# A helical minibinder against an ABC transporter substrate-binding protein

The binder covers a largely helical patch on an ABC transporter substrate-binding protein from Pseudomonadota. Leucines and alanine form the middle of this surface, lysines and glutamines line it, and loops and the ends of the chain border it. All structures and effects on binding described here come from computation, not experiment.

Target sequence: MSLGAVMVPASSPIKTLADLKGRKLAVAGGAIDKSWLLLQASMKQDGIDLKSEATIAYGAPPLIAAKALDGEMEASLNFWNFCAQLEAKGFRRLAGIED

Starting binder sequence: SKYQKAEKKKYRKKQRKIFQKRLNKKLPSMSPKKARRVKQLMFNLIDILVDTLVDDGTNMEEKEKQFKKILEDFFDRLVNQ

A model of the two together, with the target as the first chain:
């Protein structure tokens, strides 16, 4: 199954999903997006309530990808195809939801 | 609100009970370690989804349809990993 991933700029201090605490995360799709739901559930197993501990902004997938490429996003969760586009431009994929 | 909080608790309990029955049917095909991980993750997903759908004000019949579809998809994926 090809889930999305959290993407950050290459130079970002964000190294792990836990580093998202206190930061802004742009989420493609919406509040019931499968990747977003699974991310929240996985981090809750580690004692992190990401929805309350980060600042979440929802948006359209192409818009979030474009803003990320322009350097406007600290972190973004997008669909696989957009994650691949960001990786091609040197963005880092944080340790994945699929783990 | 107190009404929303009580509704979330009631619906969480209902959905967890339904899900536990489904998990029990699949237990013979899973290792004990995998079964515990699937149970934990699915209970977290139920809690998150209940909170999300109750807060958005969608009527209960529509919520149950969305809930069932999403949870069944996640469960099938986790069991078949």
């Amino acid at each position: 199954m090809s889930l999305g991933a959290v993407m950050v700029p290459a130079s970002s201090p964000i190294k792990t999903l836990a580093d998202l605490k206190g930061r802004k995360l742009a989420v493609a799709g919406g509040a019931i997006d499968k990747s977003w739901l699974l991310l929240q559930a996985s981090m809750k197993q580690d004692g992190i309530d990401l929805k309350s501990e980060a600042t979440i902004a929802y948006g359209a997938p192409p818009l979030i990808a474009a803003k990320a490429l322009d350097g406007e996003m600290e972190a973004s969760l997008n669909f696989w195809n957009f994650c691949a586009q960001l990786e091609a431009k040197g963005f880092r994929r944080l340790a994945g939801i699929e783990d | 609100s107190k009404y929303q909080k009580a509704e979330k608790k009631k619906y969480r309990k209902k959905q967890r009970k339904i899900f536990q029955k489904r998990l029990n049917k699949k237990l013979p095909s899973m290792s004990p370690k995998k079964a515990r991980r699937v149970k934990q993750l699915m209970f977290n997903l139920i809690d998150i989804l209940v909170d999300t759908l109750v807060d958005d004000g969608t009527n209960m019949e529509e919520k149950e349809k969305q809930f069932k579809k999403i949870l069944e998809d996640f469960f099938d994926r986790l069991v078949n990993q």

The binder lays its second helix along the patch, with its third helix alongside. Each mutant is made from, and compared with, the best design so far, called the reference.

## The third helix and its neighbour

The first mutant is Gln66→Glu, at a third-helix position with no consistent contact with the target. Computed binding goes up, and this becomes the reference. Glu66 only grazes target Ile32, while binder Leu49 gains packing against that same isoleucine and binder Arg77 reaches target Leu3. The benefit may be indirect, since the glutamate's own contact explains little.

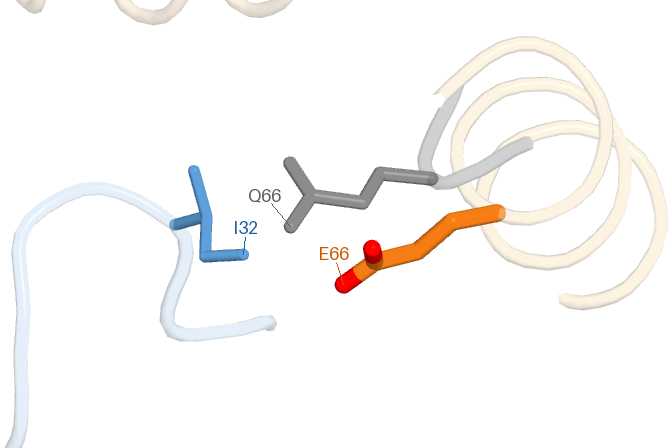
Gln66→Glu near target Ile32, with the old side chain in gray, the new one in orange and target residues in blue. Only one of the repeated predictions is pictured each time, with dashes for its possible hydrogen bonds; a bond that most other predictions lack is treated as absent in the text.

Asn44→Val changes a second-helix residue that packs against target Ala41 and Lys44 and hydrogen-bonds to the Ala41 backbone. Computed binding is essentially unchanged, so the asparagine stays. Valine keeps the packing without the hydrogen bond, and binder Leu41 loses touch with target Gln45. The bond appears dispensable when a compact side chain fills this spot.

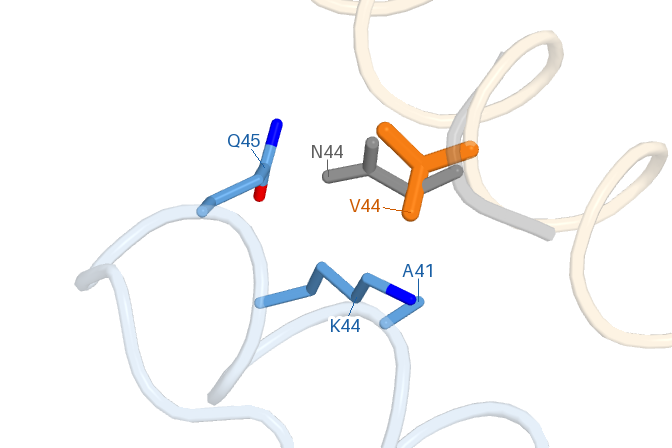
Asn44→Val with target Ala41, Lys44 and Gln45.

Back on the third helix, Arg77→Tyr replaces a side chain that hydrogen-bonds to the backbone of target Met1 and rests on Leu3. The change is expected to enhance affinity and is carried forward. Tyrosine packs against both of those target residues, and its ring probably suits their nonpolar side chains better than a charged group does. It also removes a positive charge that lay near target Lys34 in the starting model.

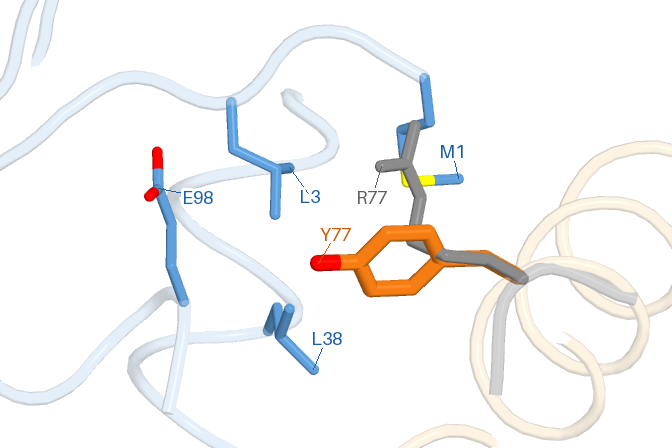
Arg77→Tyr with target Met1, Leu3, Leu38 and Glu98.

Asn44→Gln lengthens the amide that lies on target Ala41 and Lys44 and bonds to the Ala41 backbone. Computed binding goes down sharply. Glutamine retains the packing but not the hydrogen bond, and binder Leu49 comes off target Ile32. Valine also lacked that bond, at no evident cost, so the extra length is the likelier problem.

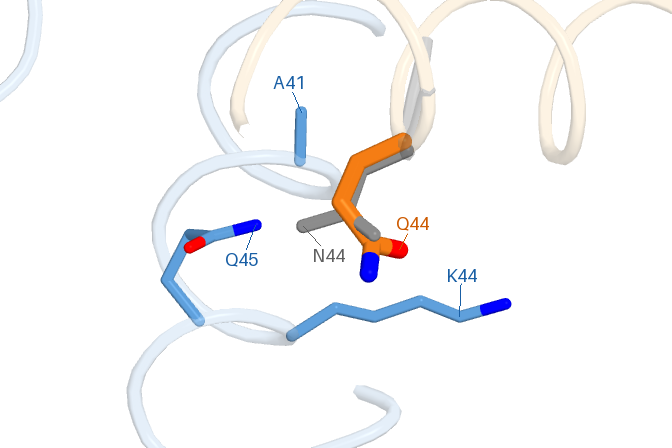
Asn44→Gln beside target Ala41, Lys44 and Gln45.

Phe74→Leu shrinks a third-helix residue that spans target Met1, Lys34, Leu37 and Leu38. Affinity is expected to stay about the same, and the reference keeps phenylalanine. Of those partners, leucine reaches only Lys34. New contacts elsewhere may compensate: binder Arg37 hydrogen-bonds to target Gln45, binder Leu41 meets target Ser42, and binder Ile70 packs against target Ile32.

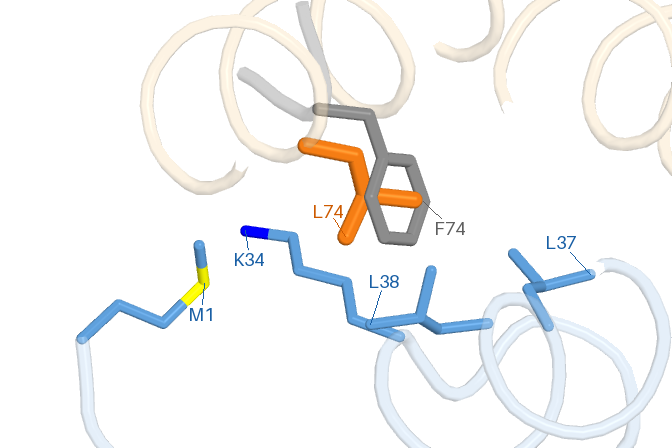
Phe74→Leu with target Met1, Lys34, Leu37 and Leu38.

## The second helix and the target's Ala31–Ile32 loop

Asp56→Leu sits at the far end of the second helix, where the aspartate just brushes target Ala31. Computed binding goes up substantially, and the mutant becomes the reference. Leucine is in equally light contact with Ala31, and the only new packing is between binder Leu41 and target Ser42. These contacts do not account for so large an effect. Removing a charge beside a nonpolar loop may help, as may leucine's greater preference for a helix.

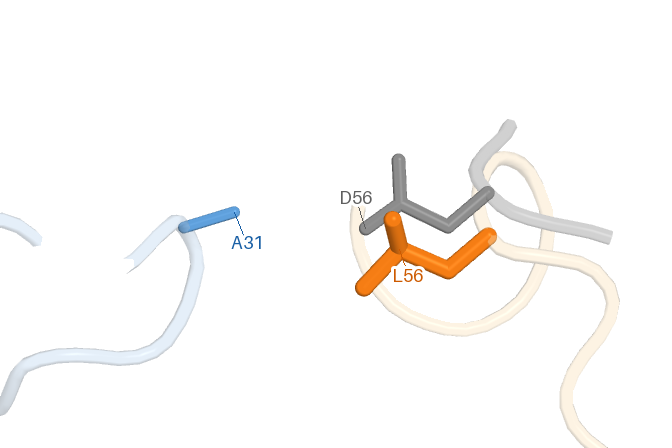
Asp56→Leu next to target Ala31.

Leu49→Gln puts a polar group in place of a side chain that rests on target Ile32. This is expected to reduce affinity, and it is not kept. Glutamine lies against target Leu37 instead, while binder Thr52 picks up Ile32. Other contacts disappear: the hydrogen bond from binder Gln40 to target Gln45, the salt bridge from binder Asp73 to target Lys34, and the packing of binder Phe74 on target Leu37. An amide is probably a poor match for these hydrophobic surroundings.

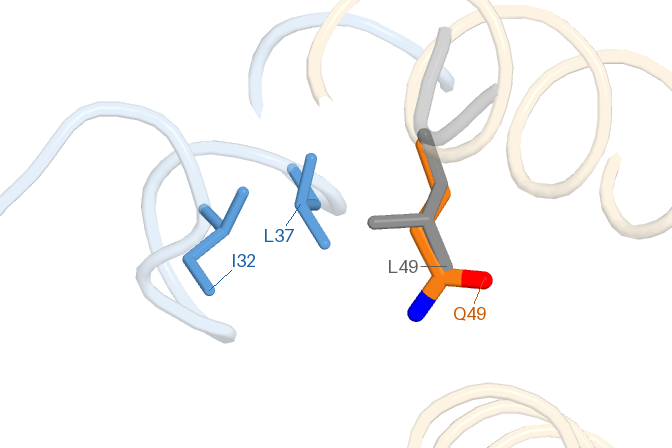
Leu49→Gln with target Ile32 and Leu37.

## The face of the second helix against the target helix

Leu41→Tyr enlarges a binder residue that nestles against target Ala41, Ser42 and Gln45. Computed binding goes down steeply, so leucine remains. Tyrosine keeps those partners and adds a hydrogen bond to Gln45, but binder Asn44 loses its bond to the target Ala41 backbone. The ring may be too bulky for the helices to sit as they did.

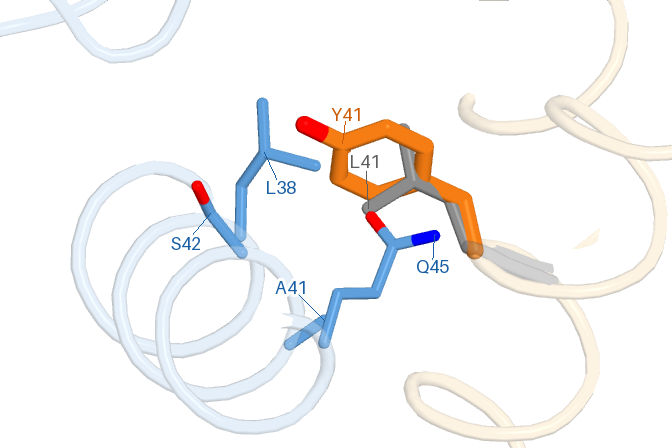
Leu41→Tyr with target Leu38, Ala41, Ser42 and Gln45.

Further along the helix, Thr52→Ile alters a residue that packs against target Ala31. The change is expected to reduce affinity greatly and is dropped. Isoleucine still touches Ala31, but the neighbouring binder Leu53 loses target Ile32. A larger side chain may push this stretch of helix away from the loop, although loss of the hydroxyl could also matter.

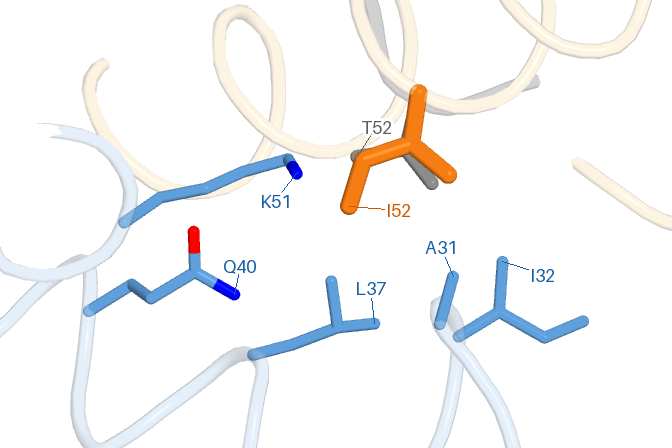
Thr52→Ile among target Ala31, Ile32, Leu37, Gln40 and Lys51.

Leu41→Asp places a short, charged side chain where leucine covers target Ala41, Ser42 and Gln45. Computed binding goes down by a wide margin. Aspartate hydrogen-bonds to Gln45 but gives up the packing, and binder Gln40 and Asn44 both lose their hydrogen bonds to the target. A polar contact seems unable to make up for the missing nonpolar surface, particularly if the carboxylate is partly shielded from water.

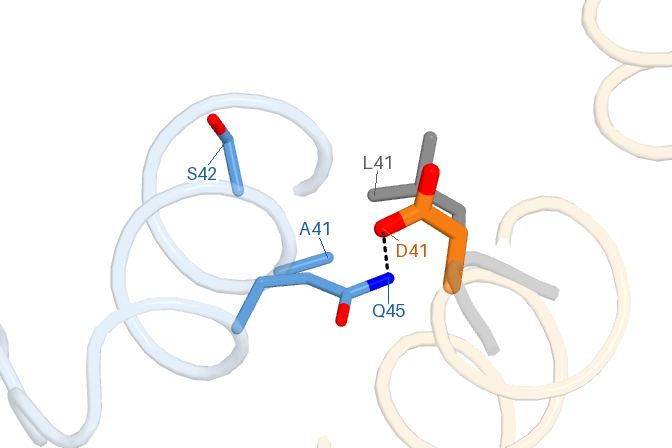
Leu41→Asp with target Ala41, Ser42 and Gln45.

Ile48→Ser trims a mid-helix residue that sits on target Gln40 and Ala41. A large drop in affinity is expected, and isoleucine is retained. Serine only skims target Leu37, Gln40 and Lys44. Binder Thr52 gains a hydrogen bond to target Lys51, while binder Leu53 loses target Ile32. The small polar side chain probably leaves the centre of the interface underfilled.

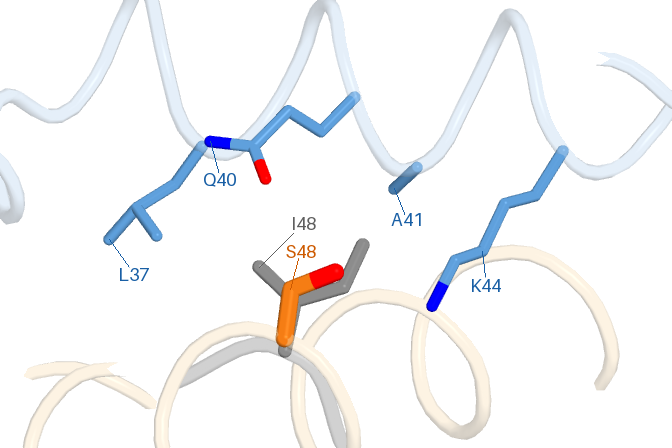
Ile48→Ser with target Leu37, Gln40, Ala41 and Lys44.

Leu45→Phe introduces a ring where the binder meets target Leu37, Leu38 and Ala41. Computed binding goes down markedly. Phenylalanine holds on to the leucines but not Ala41, and binder Phe74 on the adjacent helix loses target Met1, Lys34 and Leu37. The new ring most likely crowds Phe74, so a change on one helix spoils the packing of the other.

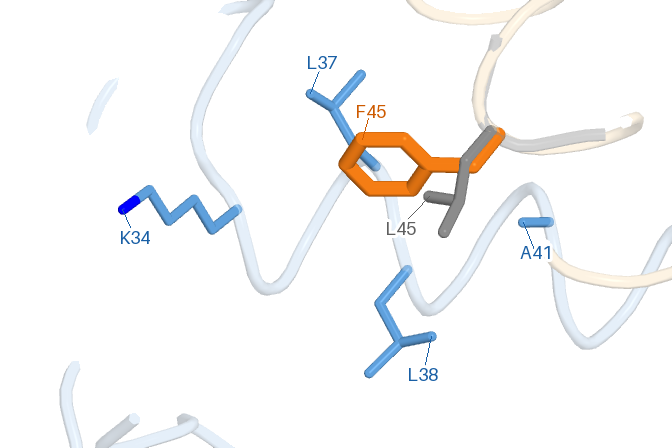
Leu45→Phe with target Lys34, Leu37, Leu38 and Ala41.

## Around target Gln45 and the C-terminus

Arg37→Leu acts near the start of the second helix, where the arginine hydrogen-bonds to the backbone of target Asp99. It is expected to reduce affinity considerably, and arginine stays. Leucine makes only glancing contact with target Gln45, and binder Phe74 loses target Leu38. The target's acidic tail probably suits a long, positively charged hydrogen-bond donor, which leucine cannot imitate.

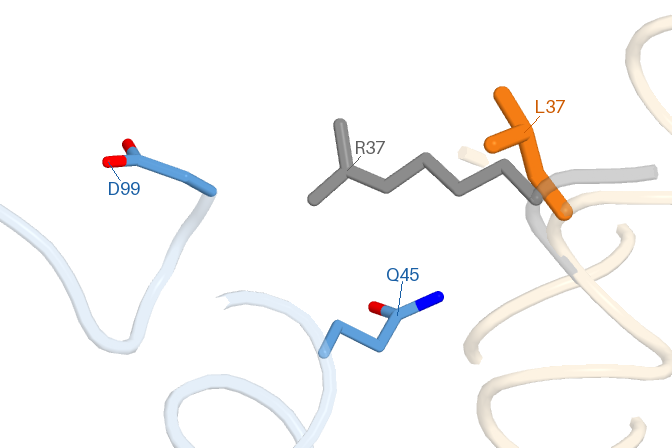
Arg37→Leu with target Gln45 and Asp99.

Asn44→Met swaps the amide that bonds to the target Ala41 backbone, and packs on Ala41 and Lys44, for a flexible nonpolar chain. Computed binding goes down, and the change is set aside. Methionine lies on target Lys44 and Gln45, away from Ala41. Binder Asp73 gains packing on target Lys34, but binder Gln40 loses its bond to target Gln45, and binder Leu41 and Leu53 lose target Ser42 and Ile32 respectively. As with glutamine, the side chain seems too long for the site.

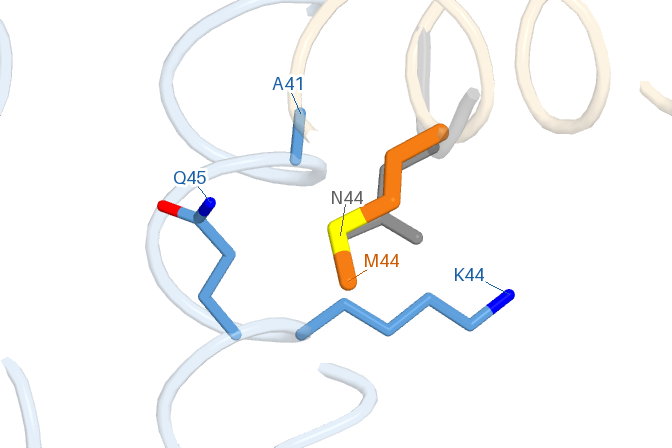
Asn44→Met with target Ala41, Lys44 and Gln45.

Leu41→Phe sets a purely nonpolar ring in leucine's place against target Ala41, Ser42 and Gln45. Affinity is expected to fall sharply. Phenylalanine keeps these contacts and reaches target Leu38, but binder Leu45 loses that residue, and the hydrogen bonds from binder Gln40 and Asn44 disappear. Together with tyrosine and aspartate, this suggests that the site needs both leucine's nonpolar character and its moderate size.

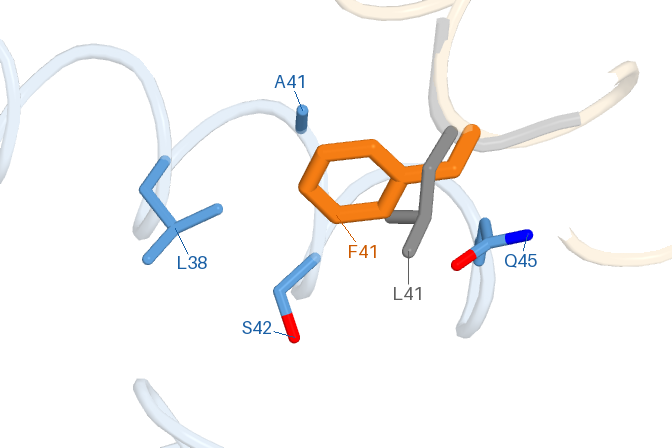
Leu41→Phe with target Leu38, Ala41, Ser42 and Gln45.

Asn44→Ser shortens the residue that touches target Ala41 and Lys44 and bonds to the Ala41 backbone. Computed binding holds roughly level, and the reference stands. Serine packs on Ala41 and hydrogen-bonds to target Gln45, while binder Gln40 loses its own bond to that glutamine. Size appears to matter more than polarity here, since asparagine, valine and serine all fare better than the longer glutamine and methionine.

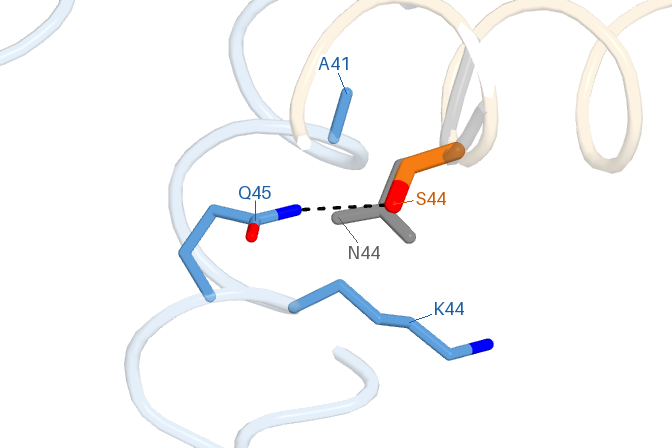
Asn44→Ser with target Ala41, Lys44 and Gln45.

## The resulting complex

The best design carries Gln66→Glu + Arg77→Tyr + Asp56→Leu. Its computed binding is far stronger than that of the starting binder, and its interface is modelled with confidence.

Final binder sequence: SKYQKAEKKKYRKKQRKIFQKRLNKKLPSMSPKKARRVKQLMFNLIDILVDTLVDLGTNMEEKEKEFKKILEDFFDYLVNQ

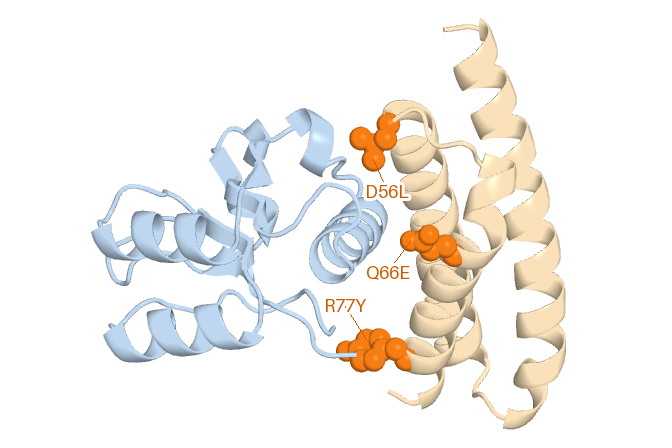
The whole final complex, with the target in pale blue, the binder in pale orange and the side chains that differ from the start as orange spheres.

## What this target wants

The predictions favor a core of medium-sized aliphatic side chains on the binder's second helix. Leu41, Leu45 and Ile48 cover the target helix around Leu37, Leu38 and Ala41, while Leu49 and Leu53 meet target Ile32. Binder position 44 does best with a short side chain, polar or not, and position 52 prefers threonine to isoleucine.

At the edges, the models favor binder Arg37 reaching the target's acidic tail and Tyr77 lying over target Met1 and Leu3. They also prefer Leu56 and Glu66, although direct contacts explain neither preference well. Binder position 74 accepts phenylalanine or leucine. The salt bridge from binder Asp73 to target Lys34 is present in the final model but was never tested directly.

The changes to avoid, by these predictions, are aromatic rings at binder positions 41 and 45, polar or charged replacements at 41, 48 and 49, long side chains at 44, and a nonpolar replacement for Arg37. In this core, a new hydrogen bond or added bulk is not expected to help if it disturbs the neighbouring contacts.